Target, the uncharacterized protein ORF117 from Acidianus two-tailed virus: MGVWSVVLYLLNTLIVPFRDERAKFEIERVSAEEAKKIIQMHNSQFVSAIGHSASANALSLLLGVAVPVNRTEVFFNVGDEAIAMALKKRLAEGQVLRTVQELEAVGFDLYYIKRVQ

Starting design, a 65-residue minibinder: QRLTYEVEIVEKGKDADGRPYTRYRFTQLEADANGNKRVLDIVYFPPTDDYRIVKRTARRVAAAQ

Folding the sequences together gives this model.
């Protein structure tokens, strides 16, 4: 774990907590391929902040990496980054997506988020 | 397309059911042709990652520099 390095988070929401009174973020829609490249640029080191198992499963399928469930509140420092997945349909509690085709049927957008101030 | 948001904490509280929440204000920094910046207030419930958009407004940037 890089104690002083920028953290890359995986999220299932666009709401990004922070401890200051005010923060500034950049957000950009990205493809799954761009998201994979971002992960590779971080040496495949990331922190999951996804507390919903269906979302963690979906992101694992999409990105080809193991995304654990980790129900924790995270606070972005300046320079921290995230890949956030927003599903277009609400999943049932306990629902498990098993294939990319099921994920595509639900629909999703991916975003790259960076705290810049 | 990359967008930039300023986010501030407007309020913290509990709803009628006692659920803690944080109200954030997102201000898009890229002004439109009329000099308006979009502003969203969002109430976020961290235990469930639920959120609600509770206000949409536009903030006019002053005409003089």
């Amino acid at each position: 774990m890089g104690v002083w390095s920028v953290v890359l988070y995986l999220l299932n929401t666009l709401i990004v907590p922070f401890r200051d009174e005010r923060a500034k973020f950049e957000i950009e829609r990205v493809s799954a391929e761009e998201a994979k490249k971002i992960i590779q640029m971080h040496n495949s080191q990331f922190v999951s902040a996804i507390g919903h198992s269906a979302s963690a499963n979906a992101l694992s399928l999409l990105l080809g990496v193991a995304v654990p469930v980790n129900r924790t509140e995270v606070f972005f420092n300046v320079g921290d980054e995230a890949i956030a997945m927003a599903l277009k349909k609400r999943l049932a509690e306990g629902q498990v997506l098993r294939t990319v085709q099921e994920l595509e049927a639900v629909g999703f957008d991916l975003y790259y988020i960076k705290r810049v101030q | 397309q990359r967008l930039t948001y300023e986010v501030e904490i407007v309020e913290k509280g509990k709803d009628a059911d006692g659920r803690p929440y944080t109200r954030y204000r997102f201000t898009q920094l890229e002004a439109d042709a009329n000099g308006n910046k979009r502003v969203l207030d969002i109430v976020y419930f961290p235990p469930t990652d639920d959120y609600r958009i509770v206000k949409r407004t536009a903030r006019r940037v002053a005409a003089a520099q």

The site centered on target strand R22 to R29 and the loop before it. Binder strand 1 ran along this stretch, with L3, Y5, V7 and I9 making backbone hydrogen bonds to target I27, F25, A23 and E21, respectively. Binder Y24, F26, I42, Y44 and Y51 gathered around target I15. Salt bridges joined binder R2 to target E26 and E28, and binder E6 to target R22.

All structures and binding outcomes here were computed, and none was measured experimentally. Each step changed the best binder so far, called the parent.

Step 1 was Q1->H/D49->M, both in loops. Q1 had grazed target I27, E28 and R29, and D49 had grazed target N12 and T13. Predicted binding was judged about equivalent, so the parent stayed. H1 remained peripheral, while M49 lay against target A49, N70, R71 and T72. Binder R2 lost its salt bridge to target E28, so gains and losses may have cancelled.

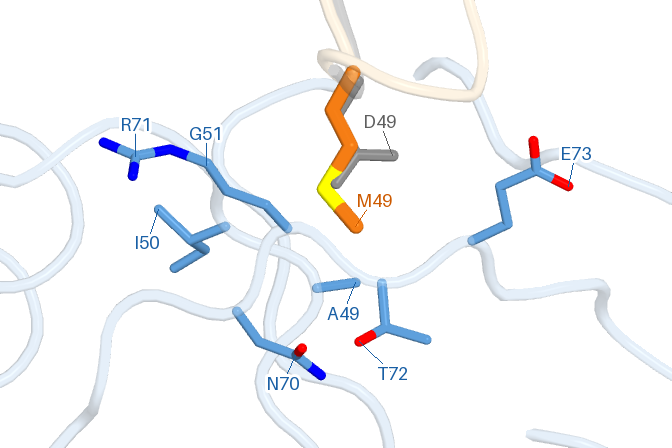
D49->M near target A49, N70, R71 and T72, with the old binder laid onto the new pose, the old side chain gray, the new one orange and target residues blue. Dashes in these pictures mark polar contacts in a single prediction; the text goes by what most predictions agree on, which may be fewer bonds.

Step 2 was Y5->F/A16->E. Y5 had paired with the backbone of target F25 and rested on target I27, while loop residue A16 had no lasting contact. The variant was predicted to engage the target more strongly and became the parent. F5 kept the same contacts and E16 made none, so the contacts do not explain the gain. Dropping a hydroxyl beside hydrophobic target I27 may have eased burial, but neither change was tested alone.

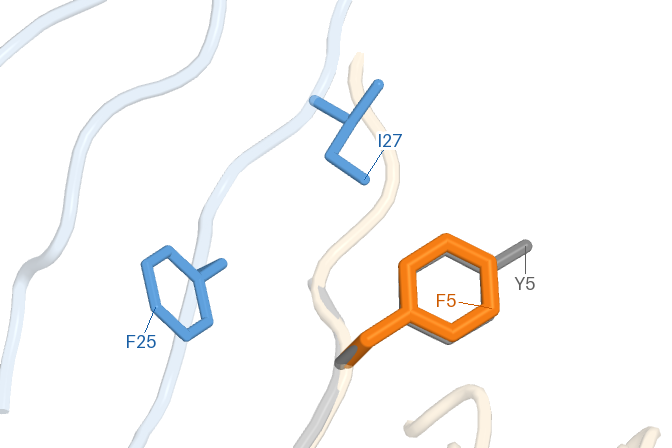
Y5->F beside target F25 and I27.

Step 3 tried L3->F/A31->P. L3 had bonded to the backbone of target I27, and A31 sat in a loop off the interface. This sequence was modelled as binding slightly more loosely and was dropped. F3 kept the bond and P31 made no contact, but binder I9 lost its hold on target F18 and E21. That end of the strand pairing may have loosened.

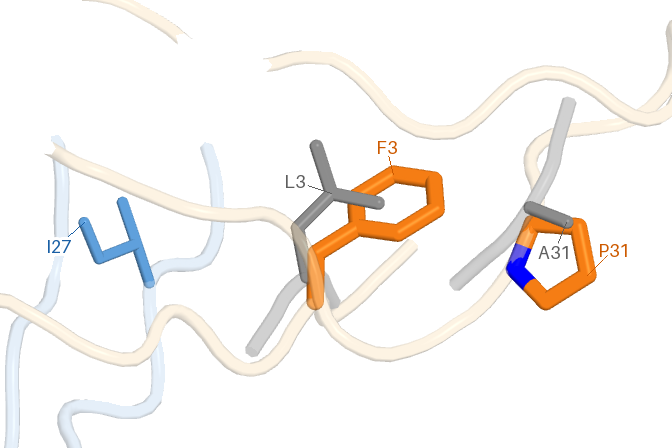
L3->F/A31->P, with target I27.

Step 4 was L3->F/D50->N, pairing the same change opposite target I27 with one at a loop residue that had no steady contact. Computed binding came out weaker, and the parent stayed. F3 again kept the backbone bond, and N50 stayed free. Binder D49 reached target G51 and H52, but binder F26 and Y51 left target I15, perhaps a poor trade of hydrophobic cover.

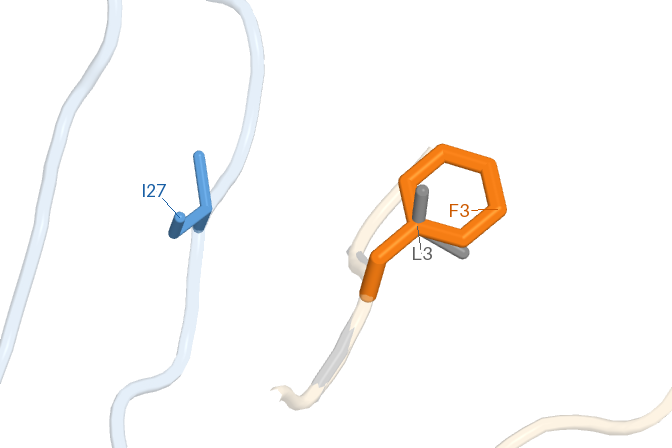
L3->F next to target I27.

Step 5 was I42->M/Y51->L, in strand 3 and the helix, where both old residues had leaned on target I15. Predicted binding was judged better, making this the parent. M42 still covered target I15, while L51 only brushed target N12 and H52. No added packing accounts for the gain, though a smaller residue at 51 might have relieved crowding.

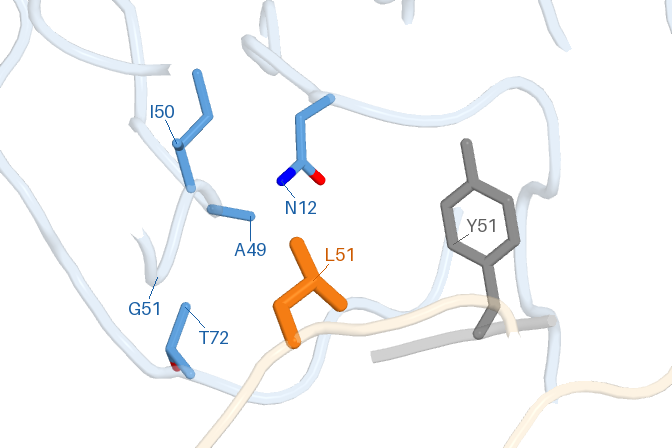
Y51->L near target N12, A49, I50, G51 and T72, with the old binder laid onto the new pose.

Step 6 combined F5->Y/V39->T/M42->I. F5 had contacted target F25 and I27, M42 had covered target I15, and V39 in strand 3 had no target partner. The variant was predicted to engage far less strongly and was discarded. Y5 and I42 kept those partners and T39 found none, so the contacts hardly explain so large a drop. The restored hydroxyl or a more polar strand 3 could have contributed.

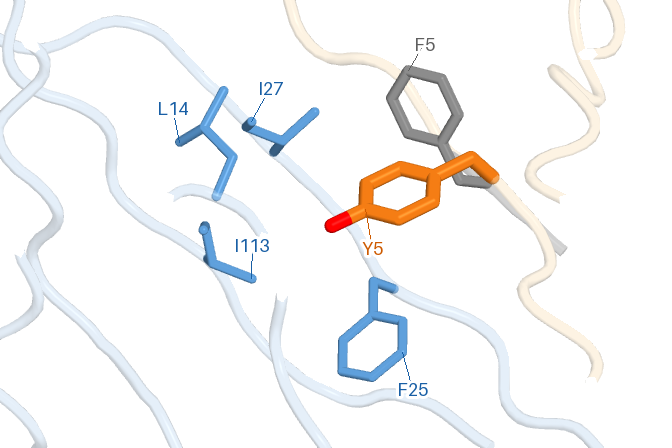
F5->Y among target L14, F25, I27 and I113.

Step 7 was L3->F/M42->I/I53->Q. L3 had paired with target I27, M42 had rested on target I15, and helix residue I53 had been off the interface. The sequence was modelled as binding more tightly and became the parent. The changed positions kept their roles, but binder R2 gained a salt bridge to target E26, binder F26 reached target I27, and binder Y44 hydrogen-bonded to target E73. Binder I9 slipped off target F18. Since the first two changes had also appeared in losing variants, Q53 or the combination may have improved the seating.

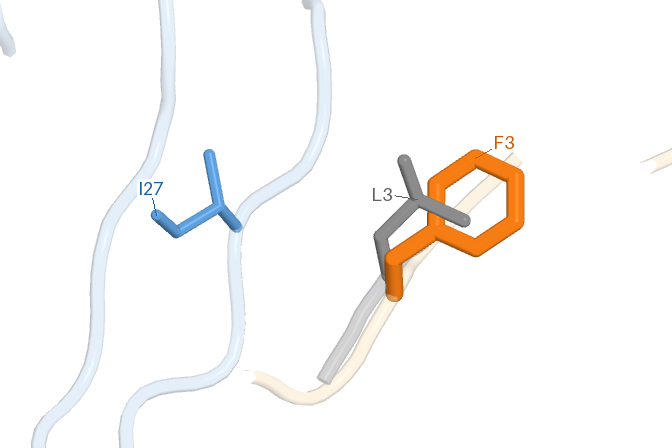
L3->F alongside target I27.

Step 8 tried Y44->K/P46->K. Y44 in strand 3 had lain across target I15, P17 and E73, and loop residue P46 had touched target E73. Computed binding came out far weaker, and the parent stayed. No reliable pose emerged. Lysines might seem suited to a nearby glutamate, but probably could not replace a broad ring and a rigid proline.

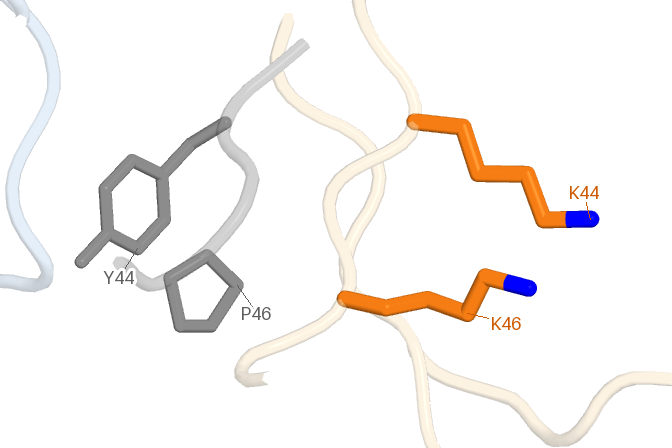
Y44->K/P46->K, with the old binder laid onto the new pose and no target residue close enough to draw.

Step 9 was F5->Y/V43->T/D50->N. F5 had contacted target F25 and I27, V43 in strand 3 had skimmed target I15, and D50 had been free. Predicted binding was judged worse, so nothing was kept. Y5 held its contacts, T43 made none and N50 met target H52. Binder I42 left target I15 and binder Y44 lost its hydrogen bond to target E73, suggesting that strand 3 sat less well.

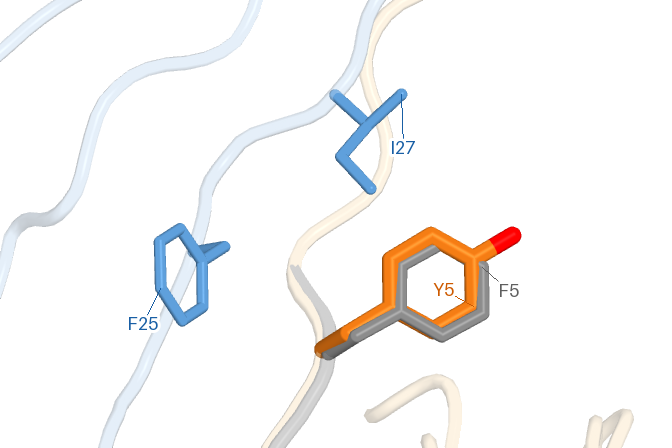
F5->Y beside target F25 and I27.

Step 10 was F5->Y/T57->D, changing the ring by target F25 and I27 and a helix residue with no steady contact. The variant was predicted to engage far less strongly and was set aside. It could not be placed with confidence. Aspartate is a poor helix former, which may have added to any cost of the hydroxyl.

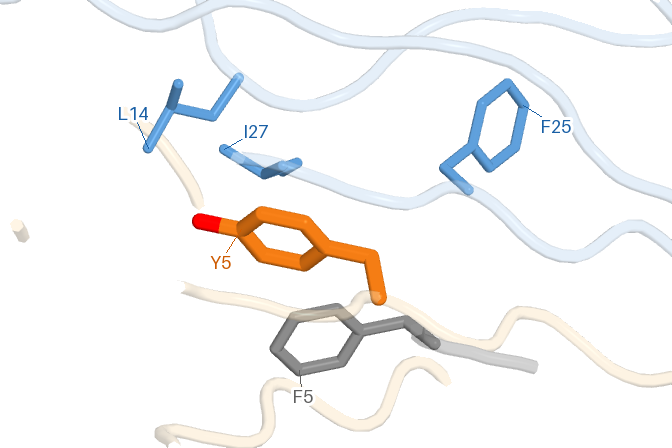
F5->Y with target L14, F25 and I27.

Step 11 combined F5->Y/E16->D/R19->Q. Only F5 had touched the target, at F25 and I27, while binder E16 lay in a loop and R19 in strand 2. This sequence was modelled as binding more loosely, and the parent stayed. Y5 kept its contacts, and D16 and Q19 made none. Binder I42 and Y44 lost target I15 and E73, respectively, again hinting at a shifted strand 3.

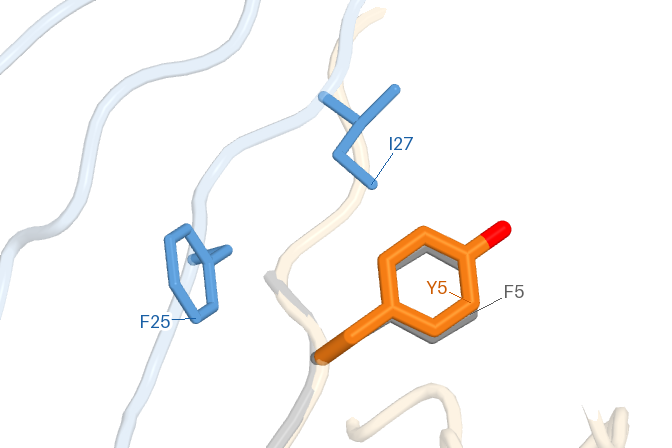
F5->Y near target F25 and I27.

Step 12 was Y44->L/L51->Y. Y44 had spanned target I15, P17 and E73, and in this parent L51 had rested on target E93. Computed binding came out weaker, so both were dropped. L44 reached only target P17, Y51 met target T13, and binder I42 left target I15. Leucine's shorter reach and missing hydroxyl were plausible causes, though the reversal at 51 may have mattered too.

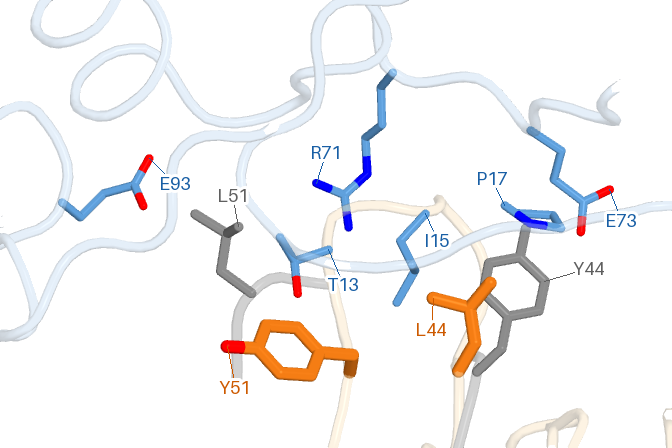
Y44->L/L51->Y with target T13, I15, P17, E73 and E93.

Step 13 tried F5->V/Y44->T, replacing one ring that had covered target I27 and another that had covered target I15, P17 and E73. Predicted binding was judged far worse, and the parent stayed. There was no dependable pose to inspect. Valine and threonine both suit strands, so lost aromatic surface seemed the likelier problem.

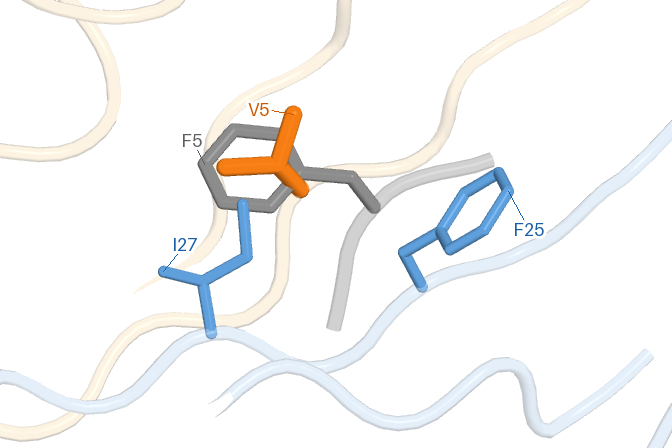
F5->V beside target F25 and I27.

Step 14 was Q1->Y/P47->K. Q1 had only brushed target I27 to R29, whereas loop residue P47 had nestled against target R71, T72 and E73. The variant was predicted to engage far less strongly and was discarded. Its placement was uncertain. Lysine may have loosened the loop or been repelled by target R71, but an effect of Y1 could not be excluded.

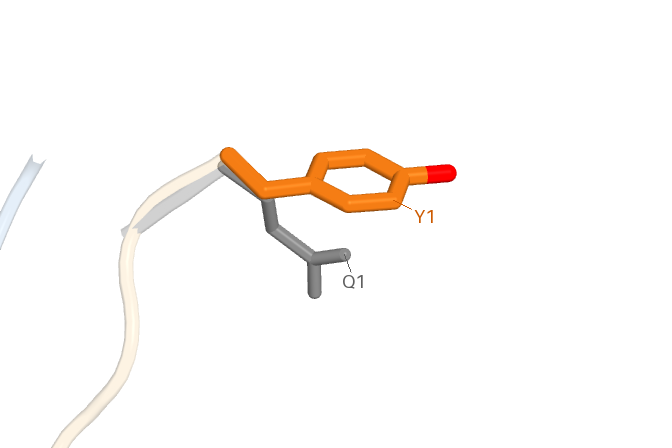
Q1->Y, with no target residue near enough to draw.

Step 15 was F5->S/Y44->H. F5 had held target F25 and I27, and Y44 had held target I15, P17 and E73. The sequence was modelled as binding far more loosely and was not kept. The binder took a different pose, with S5 off the target and H44 on target I27. Smaller, more polar residues apparently could not anchor the original arrangement.

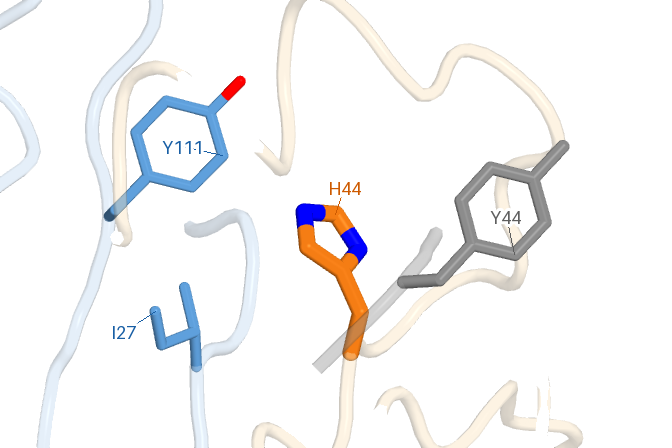
Y44->H near target I27 and Y111, with the old binder laid onto the new pose.

Step 16 combined F5->Y/A33->E/D50->N. F5 had contacted target F25 and I27, while loop residues A33 and D50 had no steady partners. Computed binding came out weaker, and the parent stayed. Y5 kept its contacts, and E33 and N50 made none. Binder R2 lost its salt bridges to target E26 and E28, and binder I42 left target I15, which may explain the decline.

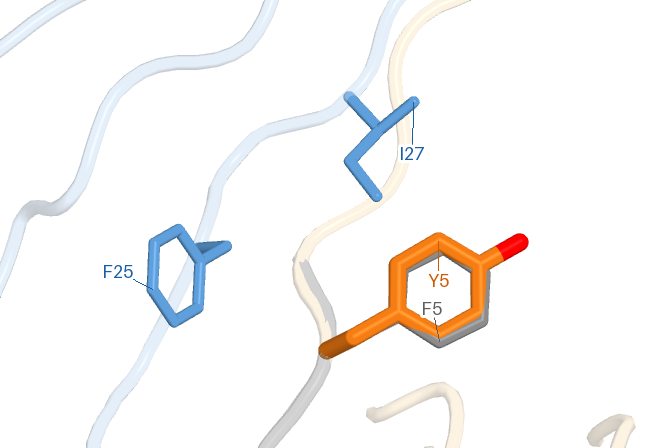
F5->Y next to target F25 and I27.

The best design overall came from step 7 and carried L3->F/Y5->F/A16->E/Y51->L/I53->Q. Its predicted binding was far better than the start's, with moderate confidence in the interface.

Final sequence: QRFTFEVEIVEKGKDEDGRPYTRYRFTQLEADANGNKRVLDIVYFPPTDDLRQVKRTARRVAAAQ

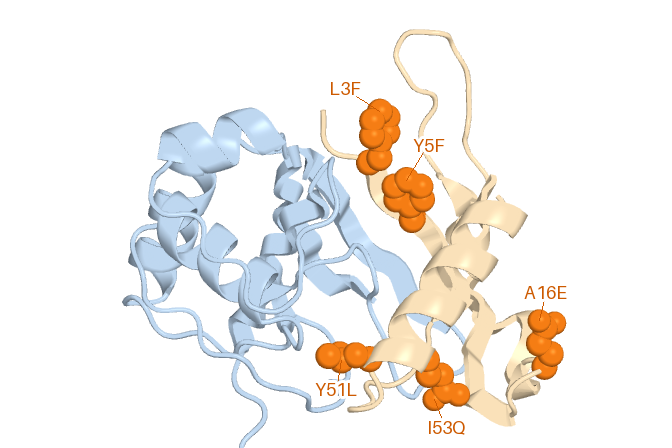
The whole final complex, with the target pale blue, the binder pale orange and side chains that differ from the start as orange spheres.

The predictions favored a binder strand paired with target E21 to I27 through binder positions 3, 5, 7 and 9, with V7 against target F18 and F25, and with binder R2 and E6 complementing the target's charges. At binder position 5 they favored phenylalanine over target I27. Every variant with tyrosine restored there, or with valine or serine, fared worse, although always alongside other changes.

They also favored a hydrophobic binder residue at 42, isoleucine or methionine, on target I15, and tyrosine at 44 spanning target I15, P17 and E73. The best design kept prolines at 46 and 47 against the target's R71 to E73 loop and had leucine at 51. With the same caveat about combined changes, the predictions argued against replacing binder Y44, putting lysine in place of either proline, or introducing asparagine at 50 or aspartate at 57.